# Reading a nanobody interface, swap by swap

A methionine sits on a helix of the target, a GST N-terminal domain-containing protein from Grimontia sp. AD028. Leading up to it are a leucine, two alanines and several positively charged side chains. Our binder is a nanobody.

Target sequence: MNKIFKNAGLMPSKTIHTKKGRSMPELNAHNLYHKNYCPFCLKVRAALKMMNLDVALVDVGADREAYQELVTEGGRGMVPCLRIEHDDGTVEWMYESDDIIEYFEENFAK

Starting nanobody: QVQLQESGGGLVQAGGSLRLSCAASGNTRSLVAMGWYRQAPGKEREFVAAIFKDGEAFYADSVKGRFTISRDNAKNTVYLQMNSLKPEDTAVYYCASILFGYWGQGTQVTVSS

In silico complex, binder last:
Amino acid sequence: MNKIFKNAGLMPSKTIHTKKGRSMPELNAHNLYHKNYCPFCLKVRAALKMMNLDVALVDVGADREAYQELVTEGGRGMVPCLRIEHDDGTVEWMYESDDIIEYFEENFAK
Amino acid sequence: QVQLQESGGGLVQAGGSLRLSCAASGNTRSLVAMGWYRQAPGKEREFVAAIFKDGEAFYADSVKGRFTISRDNAKNTVYLQMNSLKPEDTAVYYCASILFGYWGQGTQVTVSS
């Protein structure tokens, strides 16, 4: 066990889970599931504005079918949640505002 | 490394108005999204209003139509105009940088009947 080095790549320089064995999805393959007034959703939206990234939004408070999709396909009805459609047709659901922000920062921010 | 300083709180009678100010100093990048939250005694902190740098504003249902958030980007200052105040608006009001989680120390607003 190498606790001193922790992970040779260190967290800021590594984007391993999304790049192993497949190409990075285009920005338009991403949808942010959110609600108005949700503080964590506003946090993600503010981060996207700072990165100058225009990500499509899906308002699960106003769209009943989108909420049902989030629950059944994502596994829980919590927002923010990032839906990522990969080139092979698989769909990834990423919960947690900080993880979503890190994902965009590592893969799309300049 | 942002410091947020609220001002403008106080005691006011129901139906009255107050204007809160939040002056920010330090790294202006943290000012992309600014907001106001409040916490009454024994309650959880709750969202009041937020404003993005481009002026887009968001409000909790309980304050919509009575409160107005605005910002002066040249002065790095965010405002909350509170009209038609009610006793249930009594709380400590906190200014926040939403993206980076910086908070002011809060300003007390007390609305008496």

All structures and binding changes here come from computer prediction, not measurement. Numbering is sequential along each chain, and every swap is in the binder. Each variant is compared with the working design, the best so far, which changes only when swaps are kept.

## A50K and I98F

What do a lysine in CDR2 and a phenylalanine in CDR3 bring?

Prediction: The pair is computed to be strongly unfavorable. A50 only grazes the target's L42, while I98 rests against its K43. The variant has no reliable pose; extra bulk or positive charge could be responsible.

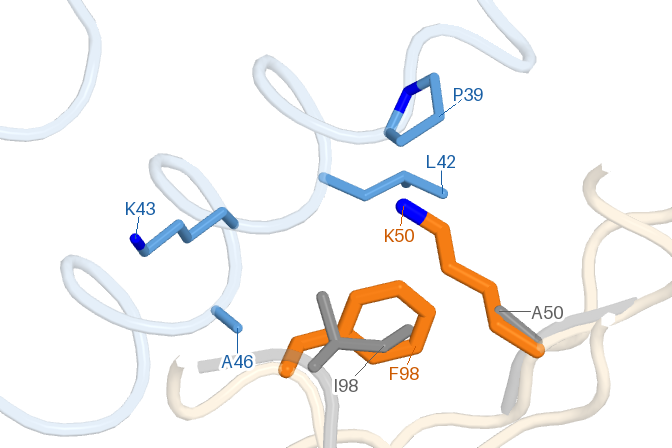
A50K and I98F on the earlier pose near target P39, L42, K43 and A46, with old side chains gray, new ones orange and target residues blue. Each close-up shows one of several predicted models, with close polar atoms joined by dashes; the description keeps to bonds found in a majority of the models.

## K53W

Does a tryptophan at CDR2 position 53 matter?

Prediction: The modelled interaction is essentially unchanged. Neither side chain holds a steady target contact, which probably explains the tolerance. The working design retains K53.

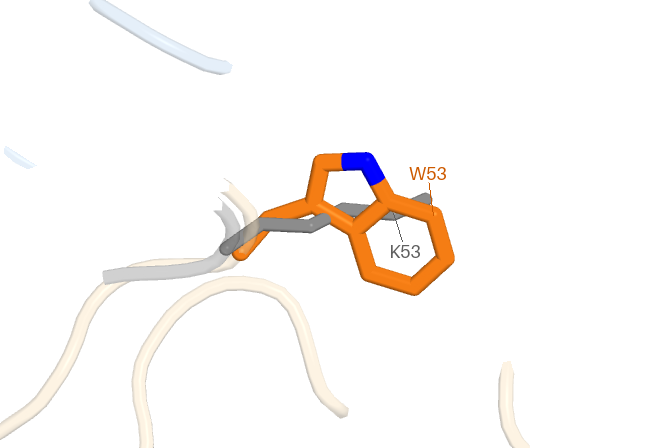
K53W, with no target residue close enough to draw.

## L99F

How does a ring fare in place of this CDR3 leucine?

Prediction: The swap is expected to reduce affinity. L99 lies against the target's A46, A47 and M50, and with phenylalanine the pose becomes uncertain. A rigid ring may fit this patch less well.

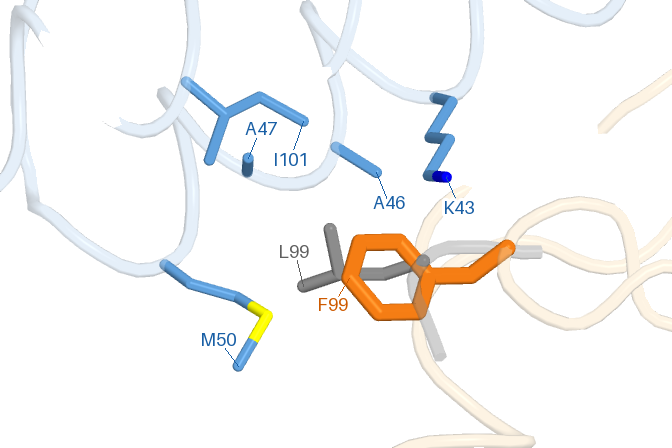
L99F beside target A46, A47 and M50.

## F100V

What if the next CDR3 residue shrinks to valine?

Prediction: The modelled interaction gets stronger, and V100 is kept. F100 leans on the target's M50, whereas valine has no steady contact. Elsewhere, binder R29 gains a salt bridge to target E105, F52 reaches target A46 and D54 packs against target K49, though I98 leaves target K43. Removing the ring may let the binder settle differently.

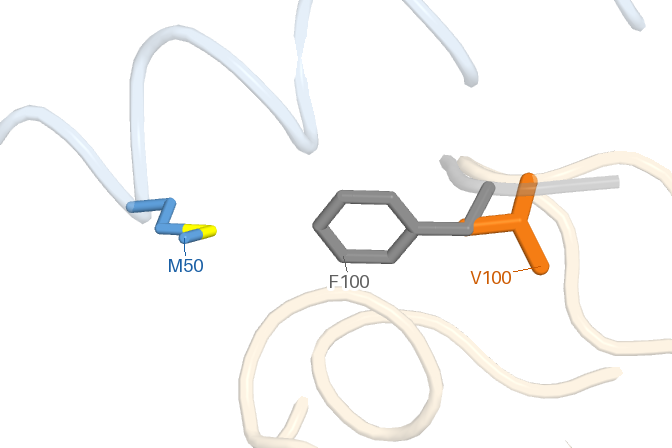
F100V beside target M50.

## A33V and E56Q

What follows from a branched residue in CDR1 and one less charge in CDR2?

Prediction: Expected affinity falls sharply. A33 just brushes the target's A46, while E56 forms salt bridges with its R45 and K49. Neutral glutamine cannot form these, but with no trustworthy pose, valine may share the blame.

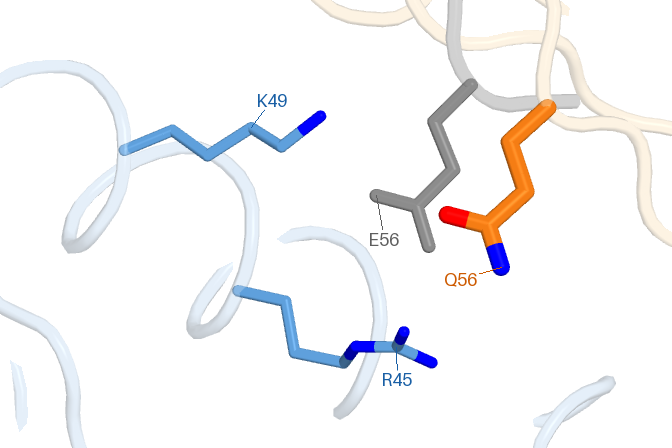
E56Q beside target R45 and K49.

## A33L and F58H

How about leucine at 33, with histidine in CDR2?

Prediction: This pair is computed to be favorable, and both swaps are kept. L33 packs against the target's L42 and A46, a nonpolar surface that alanine hardly reaches. H58 gives up phenylalanine's contact with target R45 but retains L42, and hydrogen-bonds to the backbone of target N36. Binder F47 also gains target P39, while E56 loses its bridge to target K49. Either swap could drive the gain.

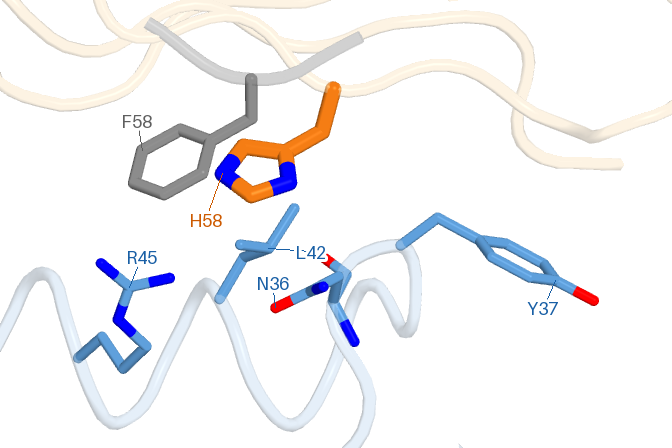
F58H among target N36, Y37, L42 and R45.

## V32T and L33N

What happens when two CDR1 residues turn polar?

Prediction: The modelled interaction gets much weaker. V32 touches the target's M50, and L33 covers its L42 and A46. No dependable pose emerges, plausibly because polar groups suit these greasy contacts poorly.

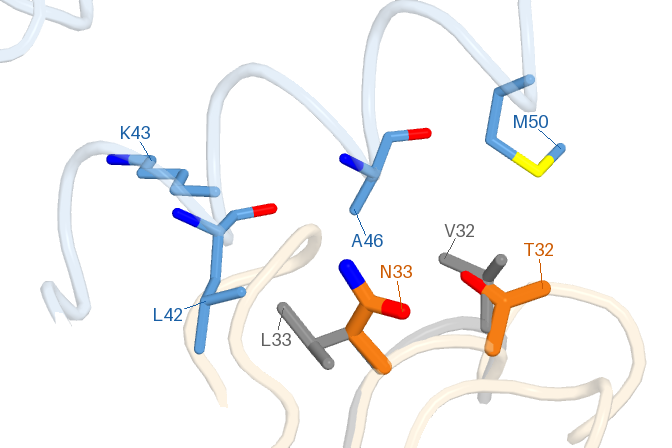
V32T and L33N on the earlier pose near target L42, A46 and M50.

## D54E and Y59V

What comes of a longer acid and a smaller neighbour in CDR2?

Prediction: These swaps are expected to enhance affinity, and both join the working design. D54 scarcely reaches the target's K49, while E54, one carbon longer, forms a salt bridge with it. Position 59 only skims target Y37 before and after. The bridge is a plausible cause, though not isolated.

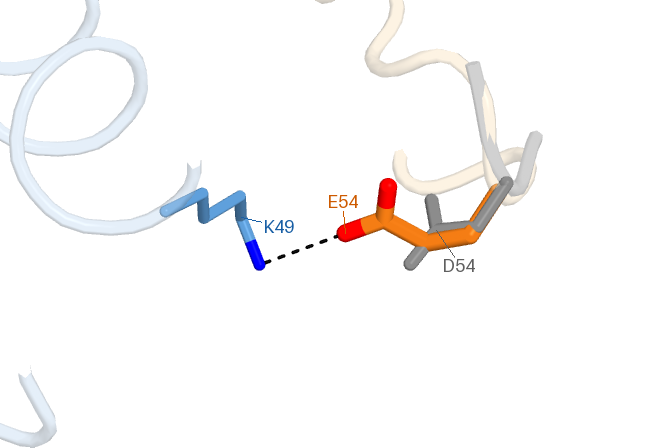
D54E beside target K49.

## L33I and E54V

How do two beta-branched side chains fare in CDR1 and CDR2?

Prediction: They are computed to be highly unfavorable. Valine cannot reproduce E54's bridge to the target's K49, and isoleucine may sit differently from leucine on its L42 and A46. The pose is too uncertain to say.

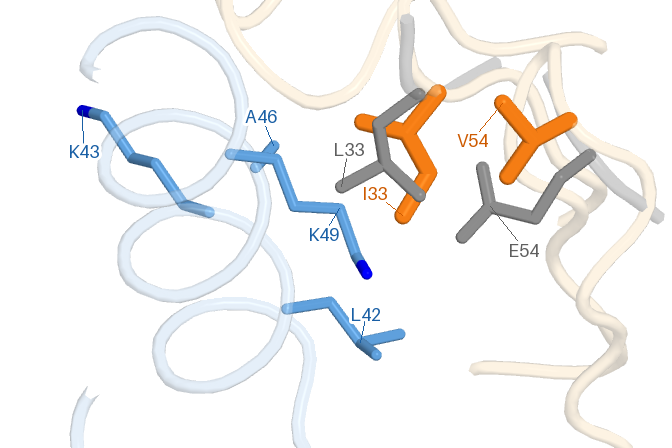
L33I and E54V near target L42, A46 and K49.

## V32L and F52D

What about enlarging CDR1's valine and putting an acid at CDR2 position 52?

Prediction: A large loss of affinity is expected. F52 spans the target's L42, R45, A46 and K49, and V32 meets its M50. No convincing pose remains. Despite the nearby positive charges, aspartate probably cannot replace the ring's broad packing, though L32 might also crowd the site.

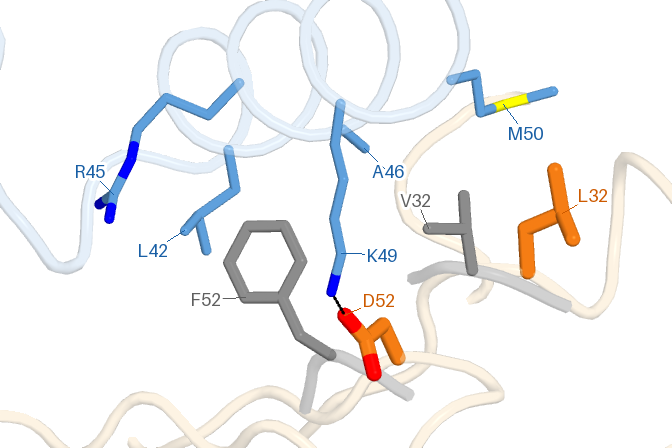
V32L and F52D near target L42, R45, A46, K49 and M50.

## E54F

What does phenylalanine alone do at CDR2 position 54?

Prediction: The modelled interaction gets weaker. The ring packs against the target's K49 where glutamate makes a salt bridge, and binder F52 loses its own contact with that lysine. Charge pairing seems more useful here than added bulk.

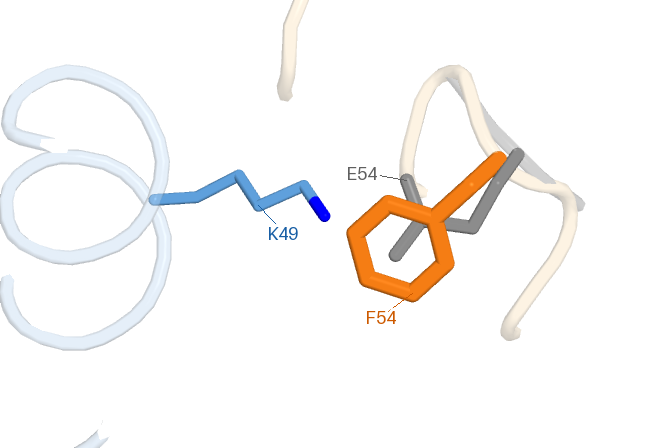
E54F beside target K49.

## R29E and F52Q

What follows a charge reversal in CDR1 and an amide in CDR2?

Prediction: The combination is computed to be very unfavorable. R29 pairs with the target's E105, which glutamate would tend to repel, and glutamine removes the F52 ring from the target helix. The pose is unresolved, so the two costs cannot be separated.

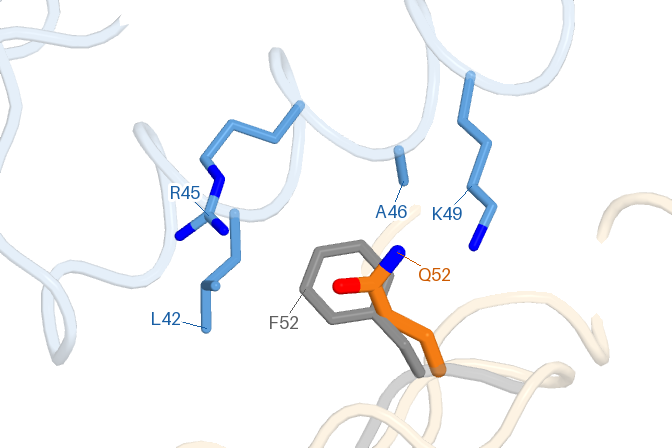
F52Q near target L42, R45, A46 and K49.

## E56Q and L99M

How do two conservative swaps in CDR2 and CDR3 fare?

Prediction: Modelled binding weakens greatly. E56 bridges to the target's R45, and L99 fits against its A46 and A47. Both variants containing E56Q lack a reliable pose, which suggests the charge matters, but each carries a second swap.

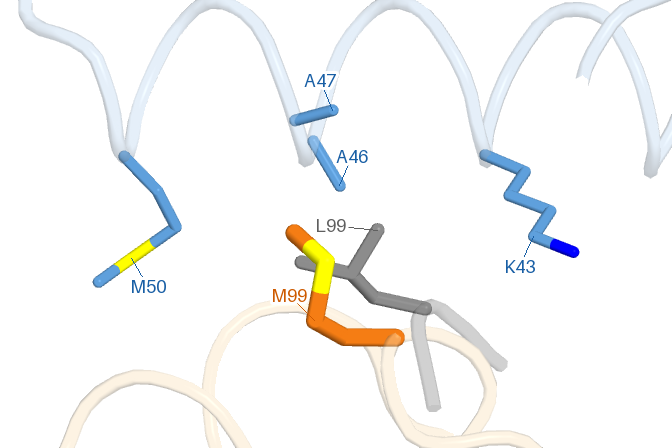
L99M on the earlier pose near target A46, A47 and M50.

## E54D and H58F

What if two CDR2 positions return to their starting residues?

Prediction: This is expected to reduce affinity substantially. D54 still bridges to the target's K49, but F58 holds only target L42, losing histidine's hydrogen bond to N36 and its packing on N36 and Y37. That points toward H58 as the greater loss, without proving it.

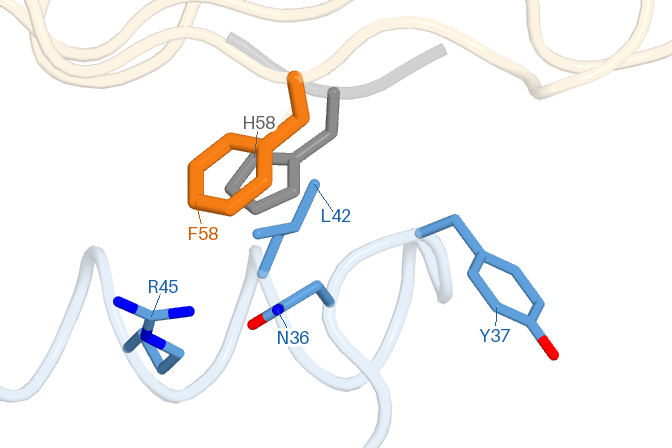
H58F among target N36, Y37, L42 and R45.

## R29K and H58W

What about a different positive residue in CDR1 and a larger ring in CDR2?

Prediction: The computed effect is strongly unfavorable, and no firm pose results. Lysine may not reach the target's E105 as arginine does, and tryptophan may be too large for histidine's place by target N36, Y37 and L42.

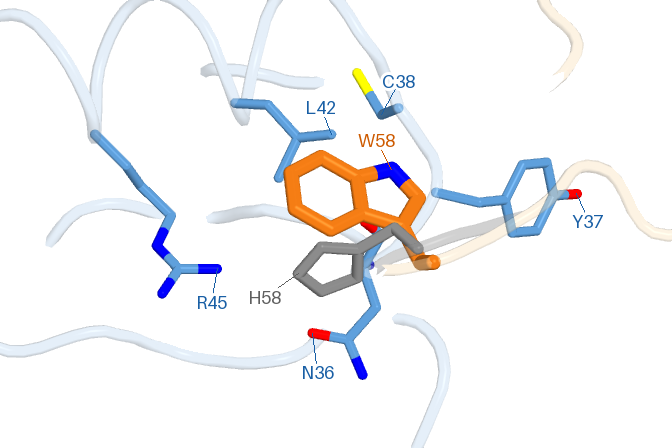
H58W on the earlier pose near target N36, Y37 and L42.

## V59S and G101D

What do a serine in CDR2 and an aspartate in CDR3 contribute?

Prediction: The modelled interaction strengthens, so both are kept. G101 has no steady contact, whereas D101 forms a salt bridge with the target's K43, despite lying near its like-charged D98. Position 59 still only skims target Y37, which binder F47 and D61 no longer pack against. The new bridge is the likelier contributor.

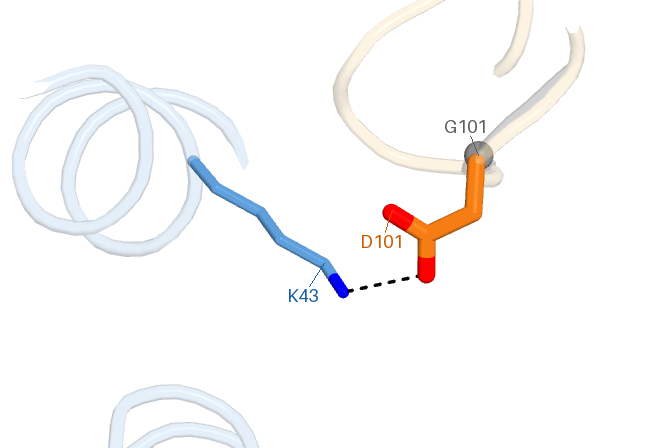
G101D beside target K43.

## R29W and L99W

How do tryptophans fare in CDR1 and CDR3?

Prediction: Affinity is expected to drop steeply. W29 trades the bridge to the target's E105 for packing on its A47 and M50. W99 retains target A46 and A47 and adds its K43 and I101. The lost bridge or a strained fit may outweigh the extra contact.

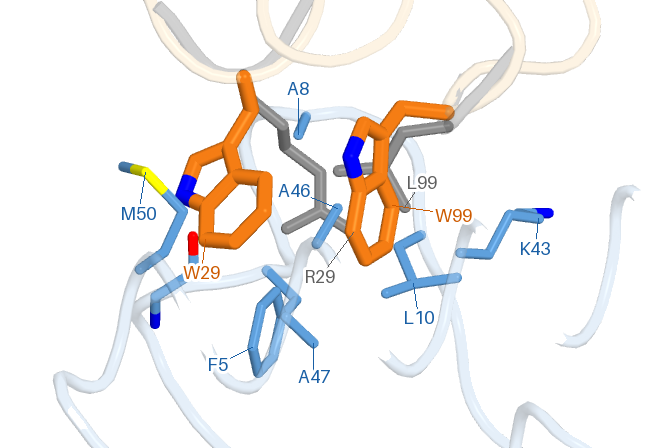
R29W and L99W near target K43, A46, A47 and M50, with the old binder laid onto the new pose.

## R29S

What does serine alone do at CDR1 position 29?

Prediction: It is computed to be unfavorable. Serine merely brushes the target's M50 and loses the bridge to its E105. Binder D101's bridge to target K43 disappears too, suggesting that R29 helps position the whole nanobody.

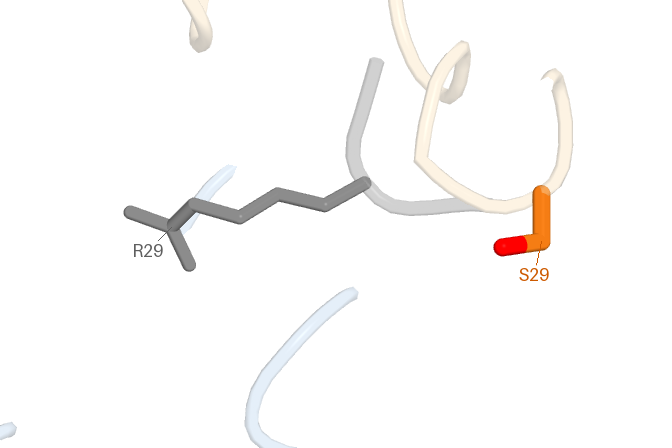
R29S, with the old binder laid onto the new pose and no target residue close enough to draw.

## What this target wants

The best design comes from the V59S and G101D variant. Relative to the start, it carries A33L, D54E, F58H, Y59S, F100V and G101D, and it is predicted to bind far better, with a confidently modelled interface.

Final nanobody: QVQLQESGGGLVQAGGSLRLSCAASGNTRSLVLMGWYRQAPGKEREFVAAIFKEGEAHSADSVKGRFTISRDNAKNTVYLQMNSLKPEDTAVYYCASILVDYWGQGTQVTVSS

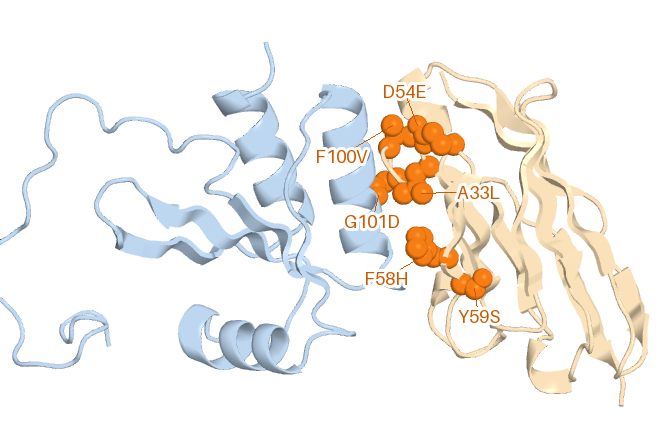
The final complex, with the target pale blue, the binder pale orange and side chains that differ from the start as orange spheres.

The predictions favor a nonpolar centre on the target helix: binder F52 across target L42, R45, A46 and K49, L33 on L42 and A46, L99 on A46 and A47, and V32 on M50. At the target's loop, they favor binder H58 beside N36, with framework K64 hydrogen-bonding to Y37.

Around this centre, they favor complementary charges: binder R29 for target E105, E56 for R45 and D101 for K43. Glutamate is also preferred to phenylalanine at binder position 54, although its bridge to target K49 is not steady in the final model.

They disfavor rings at binder positions 99 and 100 and the loss of arginine at 29. Polar replacements at 32, 33 and 52 and a neutral residue at 56 also look best avoided, though that evidence comes only from paired swaps.